# Shaping a minibinder against a universal stress protein

The starting design is a 94-residue minibinder modelled against the edge of a β-sheet in its target, a universal stress protein.

Target: MPIPHSTVLVALDHSENALEAARQAAALAQAMGTGLVLLHVFEGHPEELLELEQMPERFEGVVHLSDEEIAKAAERGSRKLFARIRQALPDFAGPVEEVWLTGQPADALLAYCRAHPDSLLVVGRRGQSRLRSLLLGSVSEALVRQADCPVLVISPS

Starting design: WLLEVEADRAYSVDVGGATLFVPESHADNSVIPLPFAAIDPDNSVTVRVRDEDPDDDDDDLELHLSARRGDRIVPARVTVPDPDDPPEVTLELR

The predicted pose of the binder on its target:
């Protein structure tokens, strides 16, 4: 008996691999007649803020960003990422949910999958790091080892 | 076409340039749509299967595969006797 109610989840970062993973996830969701969930884990590091073009004002010495400023940067950055991805999926007609999470990427994704056990998680083989073609990135390796849901790993074309 | 898979432990399947990893909790009932890009010009699909939870008892992993489209069913059985040499299985889709 087939599994009729899987939801397709795709984990996104700012790499080109994420765009291909999103395309494959959308094609699978369309073929299965399910919804698509775009997931992004925002870590809040200054490097991540610069990469998202969410630049805090430069501060010298004693000033740091407020929790509200960090949250606004995360929301704006995540919305920008999701918009870019949505532009690459013009043929997907099903429902799309956009979810951003915070914390360590593997931990956040594992917790999300545990809360949604009927889901298929789509990830790229590697994120923003490593060029070694035969190795999984640290996030995808953790997901393959620990996830309680099926994980589809997309190789770069 | 849908690829339906039943197995007794965690496994992975290479198909169409992607790898599906299935944990033991989902191993006995998994469904994968076969995109057109995974189907070869001769109307077949080839998958490579790996045992992802090898036990020390050396029992072979056995998978029951079925490609299904409506009433059309193409069954196959795959035994993975050596985790270091994962077999390929070709299904002829008519």
């Amino acid at each position: 008996m087939p599994i009729p109610h899987s939801t397709v989840l795709v984990a996104l970062d700012h790499s080109e691999n994420a765009l291909e993973a999103a395309r494959q996830a959308a094609a699978l969701a369309q073929a299965m007649g399910t919804g698509l969930v775009l997931l992004h884990v925002f870590e809040g590091h200054p490097e991540e803020l610069l990469e998202l073009e969410q630049m805090p004002e430069r501060f010298e010495g004693v000033v740091h960003l407020s929790d509200e400023e960090i949250a606004k940067a995360a929301e704006r950055g995540s919305r920008k990422l999701f918009a870019r991805i949505r532009q690459a999926l013009p043929d997907f007609a099903g429902p799309v949910e956009e979810v951003w999470l915070t914390g360590q990427p593997a931990d956040a994704l594992l917790a999300y999958c545990r809360a949604h056990p009927d889901s298929l998680l789509v990830v790229g083989r590697r994120g923003q790091s490593r060029l070694r073609s035969l190795l999984l990135g640290s996030v995808s390796e953790a997901l393959v080892r620990q996830a309680d849901c099926p994980v589809l790993v997309i190789s770069p074309s | 076409w849908l690829l339906e898979v039943e197995a007794d432990r965690a496994y992975s399947v290479d198909v169409g340039g992607a790898t599906l990893f299935v944990p033991e909790s989902h191993a006995d009932n998994s469904v994968i749509p076969l995109p057109f890009a995974a189907i070869d010009p001769d109307n077949s699909v080839t998958v490579r299967v790996r045992d992802e939870d090898p036990d020390d008892d050396d029992d072979d992993l056995e998978l029951h595969l079925s490609a299904r489209r409506g009433d059309r069913i193409v069954p196959a059985r795959v035994t993975v006797p050596d985790p270091d040499d994962p077999p390929e299985v070709t299904l002829e889709l008519r």

The binder's third strand pairs with the target's V151 and V153 through backbone hydrogen bonds. The following loop rests on target residues 148–150, and the binder's P33 meets a helix at the target's L28 and M32.

All structures and effects here come from structure prediction, and no binding was measured. Each trial makes substitutions in the template, meaning the best binder so far, and is compared with it.

## The paired strand and its surroundings

Trial 1. The binder's L20 lies against the target's L152, and P33 against the target's L28 and M32. Is L20→D with P33→D worth synthesizing for tighter binding?

Result: No, predicted binding is far worse. The variant has no reliable placement on the target. Charges on hydrophobic surfaces are probably costly, though this trial cannot say which aspartate matters.

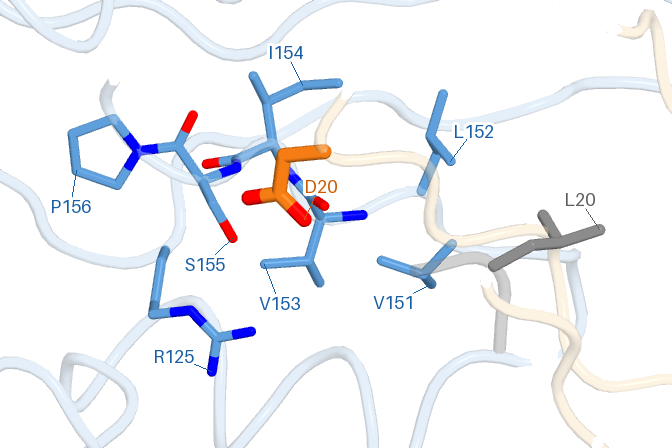
L20→D overlaid on the earlier pose near target V151, L152 and V153, with the old side chain gray, the new one orange and target residues blue. In every panel, a dashed line is a polar contact in that particular model; only those that persist from model to model count as bonds in the text.

Trial 2. The binder's E4 has no lasting target contact, and N29 grazes the target's P2. Do E4→R and N29→H loosen the binder's hold?

Result: No, the predicted hold is about the same. R4 makes no lasting contact either, and H29 only brushes the target's P4, so both positions seem peripheral.

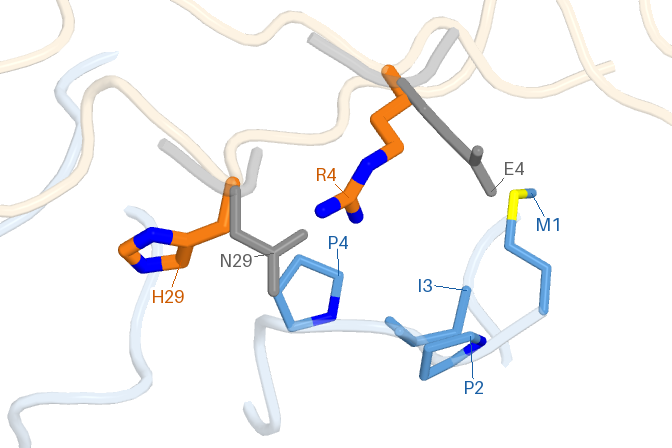
E4→R and N29→H with target M1, P2, I3 and P4.

Trial 3. The binder's P23 nestles against the target's D148 and C149. Does P23→Y improve binding, or is it a liability?

Result: It is a large predicted liability. No dependable complex emerges. Proline is compact and restrains the backbone, so tyrosine may crowd the site or unsettle the loop.

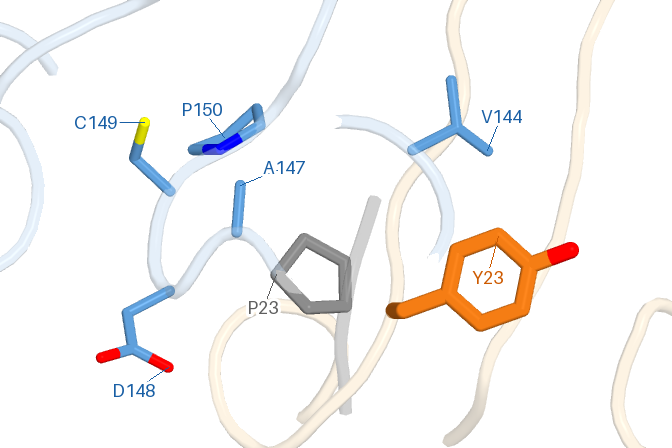
P23→Y with target D148, C149 and P150.

Trial 4. The binder's T19 pairs backbone to backbone with the target's V153. Is T19→M worth making?

Result: Probably not; predicted binding looks unchanged. M19 keeps the pairing, which uses no side-chain atoms, while the binder's A18 loses touch with the target's L152.

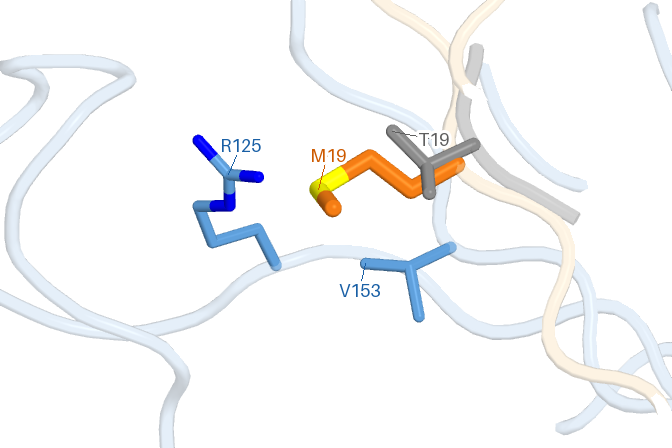
T19→M with target R125 and V153.

## The helix face and nearby loops

Trial 5. The binder's P33 sits on the target's L28 and M32. Does P33→D alone weaken the hold?

Result: No, the modelled hold is essentially unaffected. D33 keeps only L28, and the binder's A18 leaves the target's L152, but the binder's L2, N29 and S30 gain contacts with the target's A31, P4 and H5, respectively. Since this aspartate is tolerated, L20→D is the likely cause of the loss in trial 1.

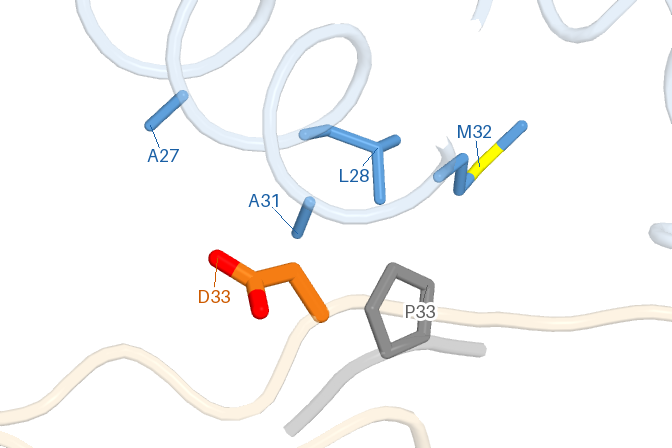
P33→D with target L28, A31 and M32.

Trial 6. The binder's T19 pairs with the target's V153, while H26 hydrogen-bonds to the target backbone at P117 and D148 and leans on P150. Do T19→I and H26→R help or hurt?

Result: Neither; the pair is predicted to be neutral. I19 keeps the pairing. R26 stays on P150 but trades the backbone bonds for a salt bridge with the target's D118, perhaps an even exchange. The starting design remains the template.

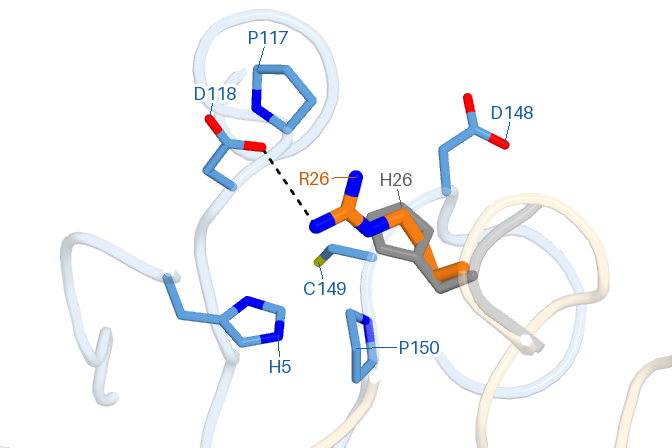
H26→R with target P117, D118, D148 and P150.

Trial 7. Neither I32 nor P87 of the binder touches the target consistently. Is I32→M with P87→G worth synthesizing?

Result: Yes, likely worth it: predicted binding improves, and this becomes the template. The binder's M32 reaches the target's L152 as A18 lets go of it, and the binder's S25 and S30 gain hydrogen bonds to the target's D148 backbone and H5. G87 stays clear of the target. Methionine's longer, flexible side chain is a plausible explanation, but the two substitutions are not tested apart.

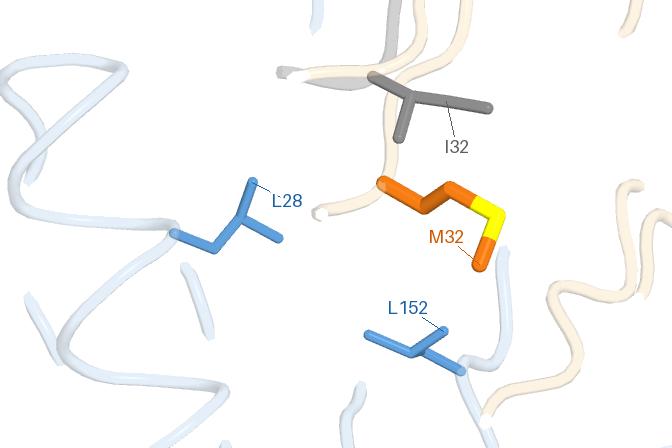
I32→M with target L28 and L152.

Trial 8. In this template, the binder's N29 rests on the target's P4. Does N29→D reduce the hold?

Result: No, the computed hold barely changes. D29 gives up that contact, which suggests it contributes little.

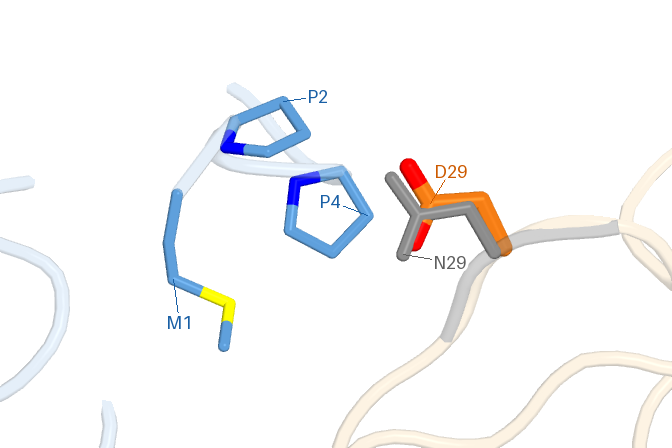
N29→D with target M1, P2 and P4.

## Along the sheet edge

Trial 9. The binder's L20 presses on the target's L152. Is L20→R an improvement or a liability?

Result: It is predicted to be a severe liability. The binder no longer settles convincingly on the target. With both charges now faring badly here, the position probably needs a hydrophobic side chain.

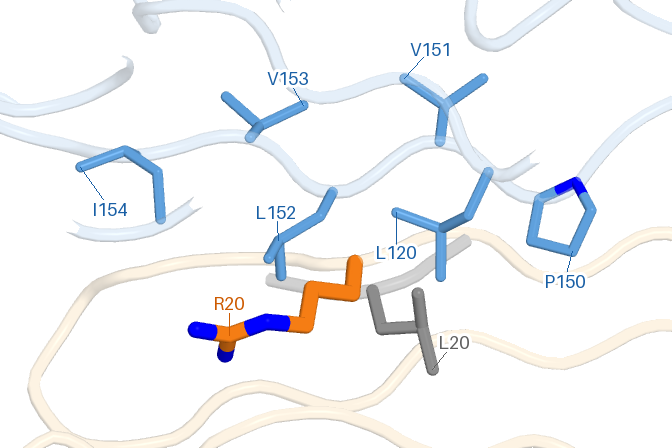
L20→R overlaid on the earlier pose near target L120, P150 and L152.

Trial 10. The binder's G17 hydrogen-bonds to the target's S155 through its own backbone. Is G17→N worth making for tighter binding?

Result: Yes, it is expected to bind better and is carried forward. N17 keeps the backbone pairing, while its side chain lies against S155 and hydrogen-bonds to that residue's backbone. A small polar side chain may help fasten this end of the strand.

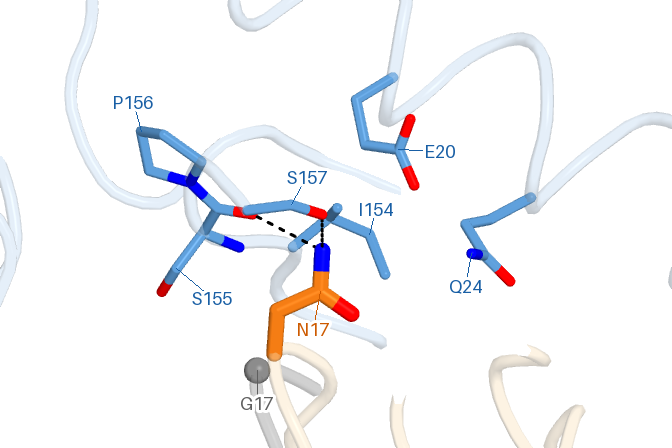
G17→N with target I154, S155, P156 and S157.

Trial 11. The binder's F21 covers the target's V144 and V153 and pairs with V151, while V31 touches the target's P4 and L28. Do F21→Y and V31→A weaken the hold?

Result: No, the predicted hold becomes firmer, and both enter the template. Y21 preserves phenylalanine's contacts, and A31 only skims its surroundings. The binder's L2 gains the target's M32, and P33 gains the target's Q24. Less bulk at position 31 might let the binder settle against the helix, but neither substitution can be credited alone.

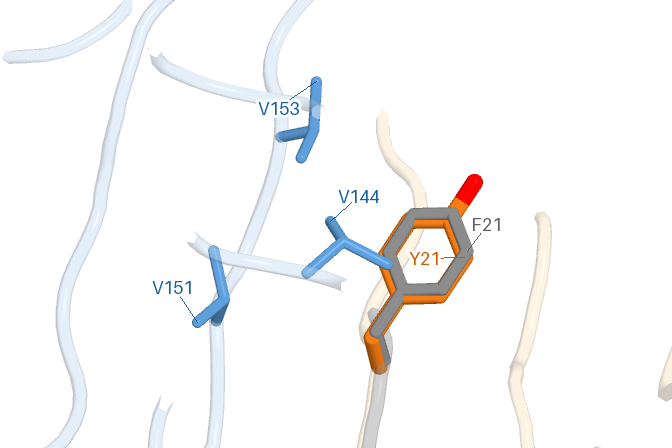
F21→Y with target V144, V151 and V153.

## The rim and the strand beside it

Trial 12. The binder's P35 just brushes the target's Q24. Does P35→H improve binding or harm it?

Result: It harms predicted binding, so the template stays. H35 lies more closely against Q24, and the binder's N17 gains a hydrogen bond to that residue. These added contacts do not explain the decline; losing proline's rigidity might.

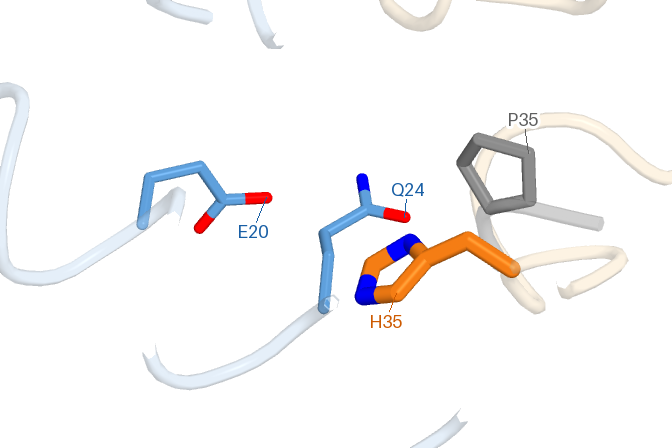
P35→H with target E20 and Q24.

Trial 13. The binder's N17 bonds to and rests on the target's S155, while Y21 covers the target's V144 and V153 and pairs with V151. Is N17→L with Y21→L worth synthesizing?

Result: No, it is predicted to bind worse. Both backbone pairings survive. L17 touches the target's S155 and S157 but cannot make asparagine's side-chain hydrogen bond, and L21 keeps V144 but misses V153. Either loss could be responsible.

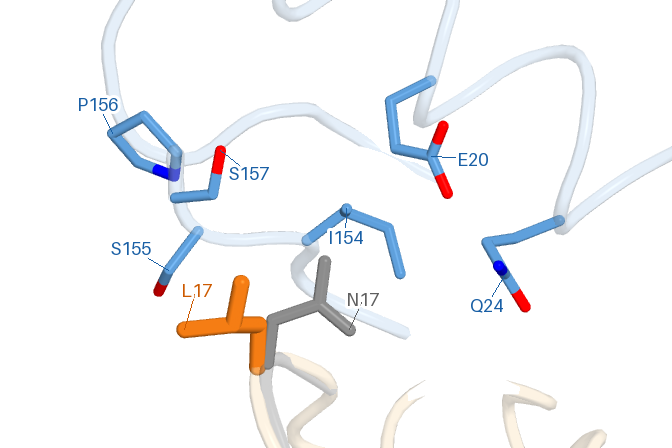
N17→L with target S155, P156 and S157.

Trial 14. The binder's T19 pairs with the target's V153, and N29 rests on the target's P4. Do T19→L and N29→F reduce the hold?

Result: Yes, the modelled hold is reduced. Both contacts persist, so they offer no explanation. Each position tolerates other substitutions in earlier trials, and the cost cannot be assigned to either one.

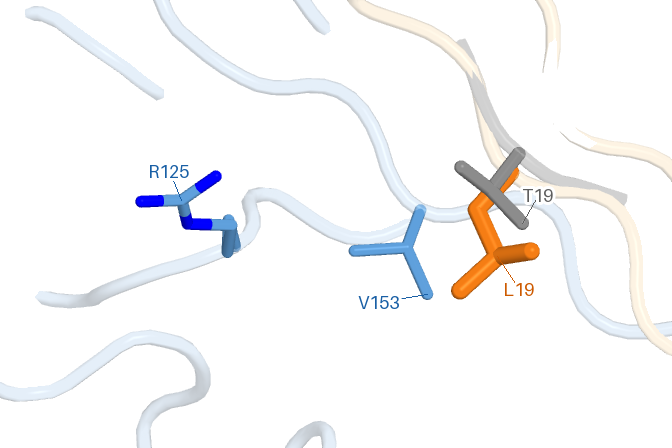
T19→L with target R125 and V153.

Trial 15. The binder's S66 makes no persistent target contact. Is S66→R a help or a liability?

Result: Neither; it is neutral in the prediction and is not kept. R66 reaches the target's M1, but a chain end is probably too mobile to offer much grip.

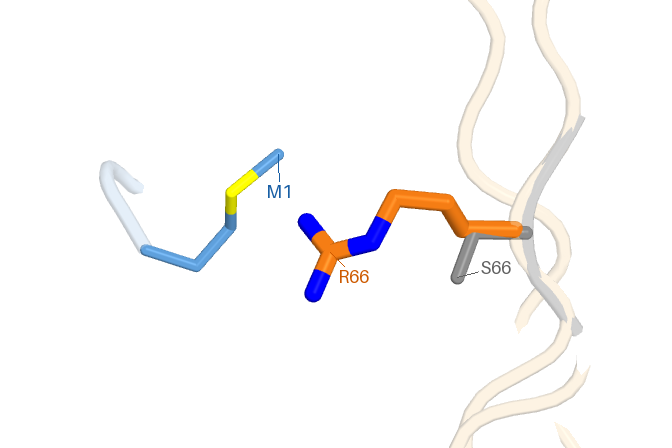
S66→R with target M1.

## What the target asks of a binder

The best design is the template from trial 11, carrying G17→N, F21→Y, V31→A, I32→M and P87→G. It is predicted to bind far better than the start, with a confidently modelled interface.

Final design: WLLEVEADRAYSVDVGNATLYVPESHADNSAMPLPFAAIDPDNSVTVRVRDEDPDDDDDDLELHLSARRGDRIVPARVTVPDPDDPGEVTLELR

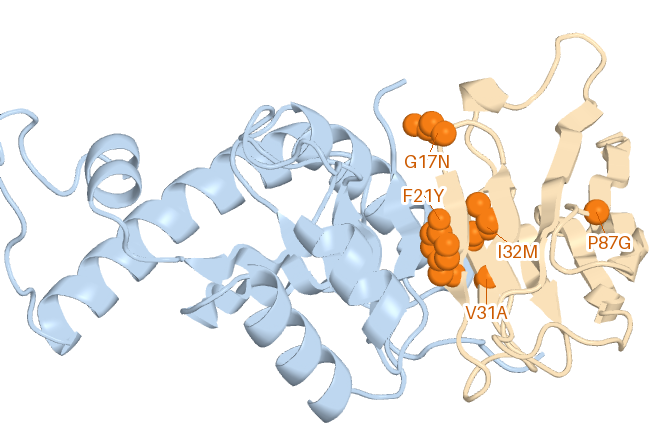
The final complex, with the target pale blue, the binder pale orange and side chains that differ from the start shown as orange spheres.

The predictions favor a binder that extends the target's sheet, with binder positions 17, 19 and 21 pairing with the target's S155, V153 and V151. The target's L152 wants hydrophobic cover, supplied by the binder's L20 and joined by M32 and P33. Compact proline suits binder position 23, against target residues 148–150, and asparagine suits position 17, where its side chain can bond to the target's backbone. An aromatic ring at 21 spans the target's V144 and V153, although the support for tyrosine there, like that for A31, M32 and G87, comes only from paired substitutions.

The predictions argue most strongly against charge at binder position 20 and tyrosine at 23. They also disfavor histidine at 35, leucines at 17 and 21 together, and L19 combined with F29. Added contacts at the rim, such as those with the target's M1 or Q24, do not by themselves promise tighter predicted binding.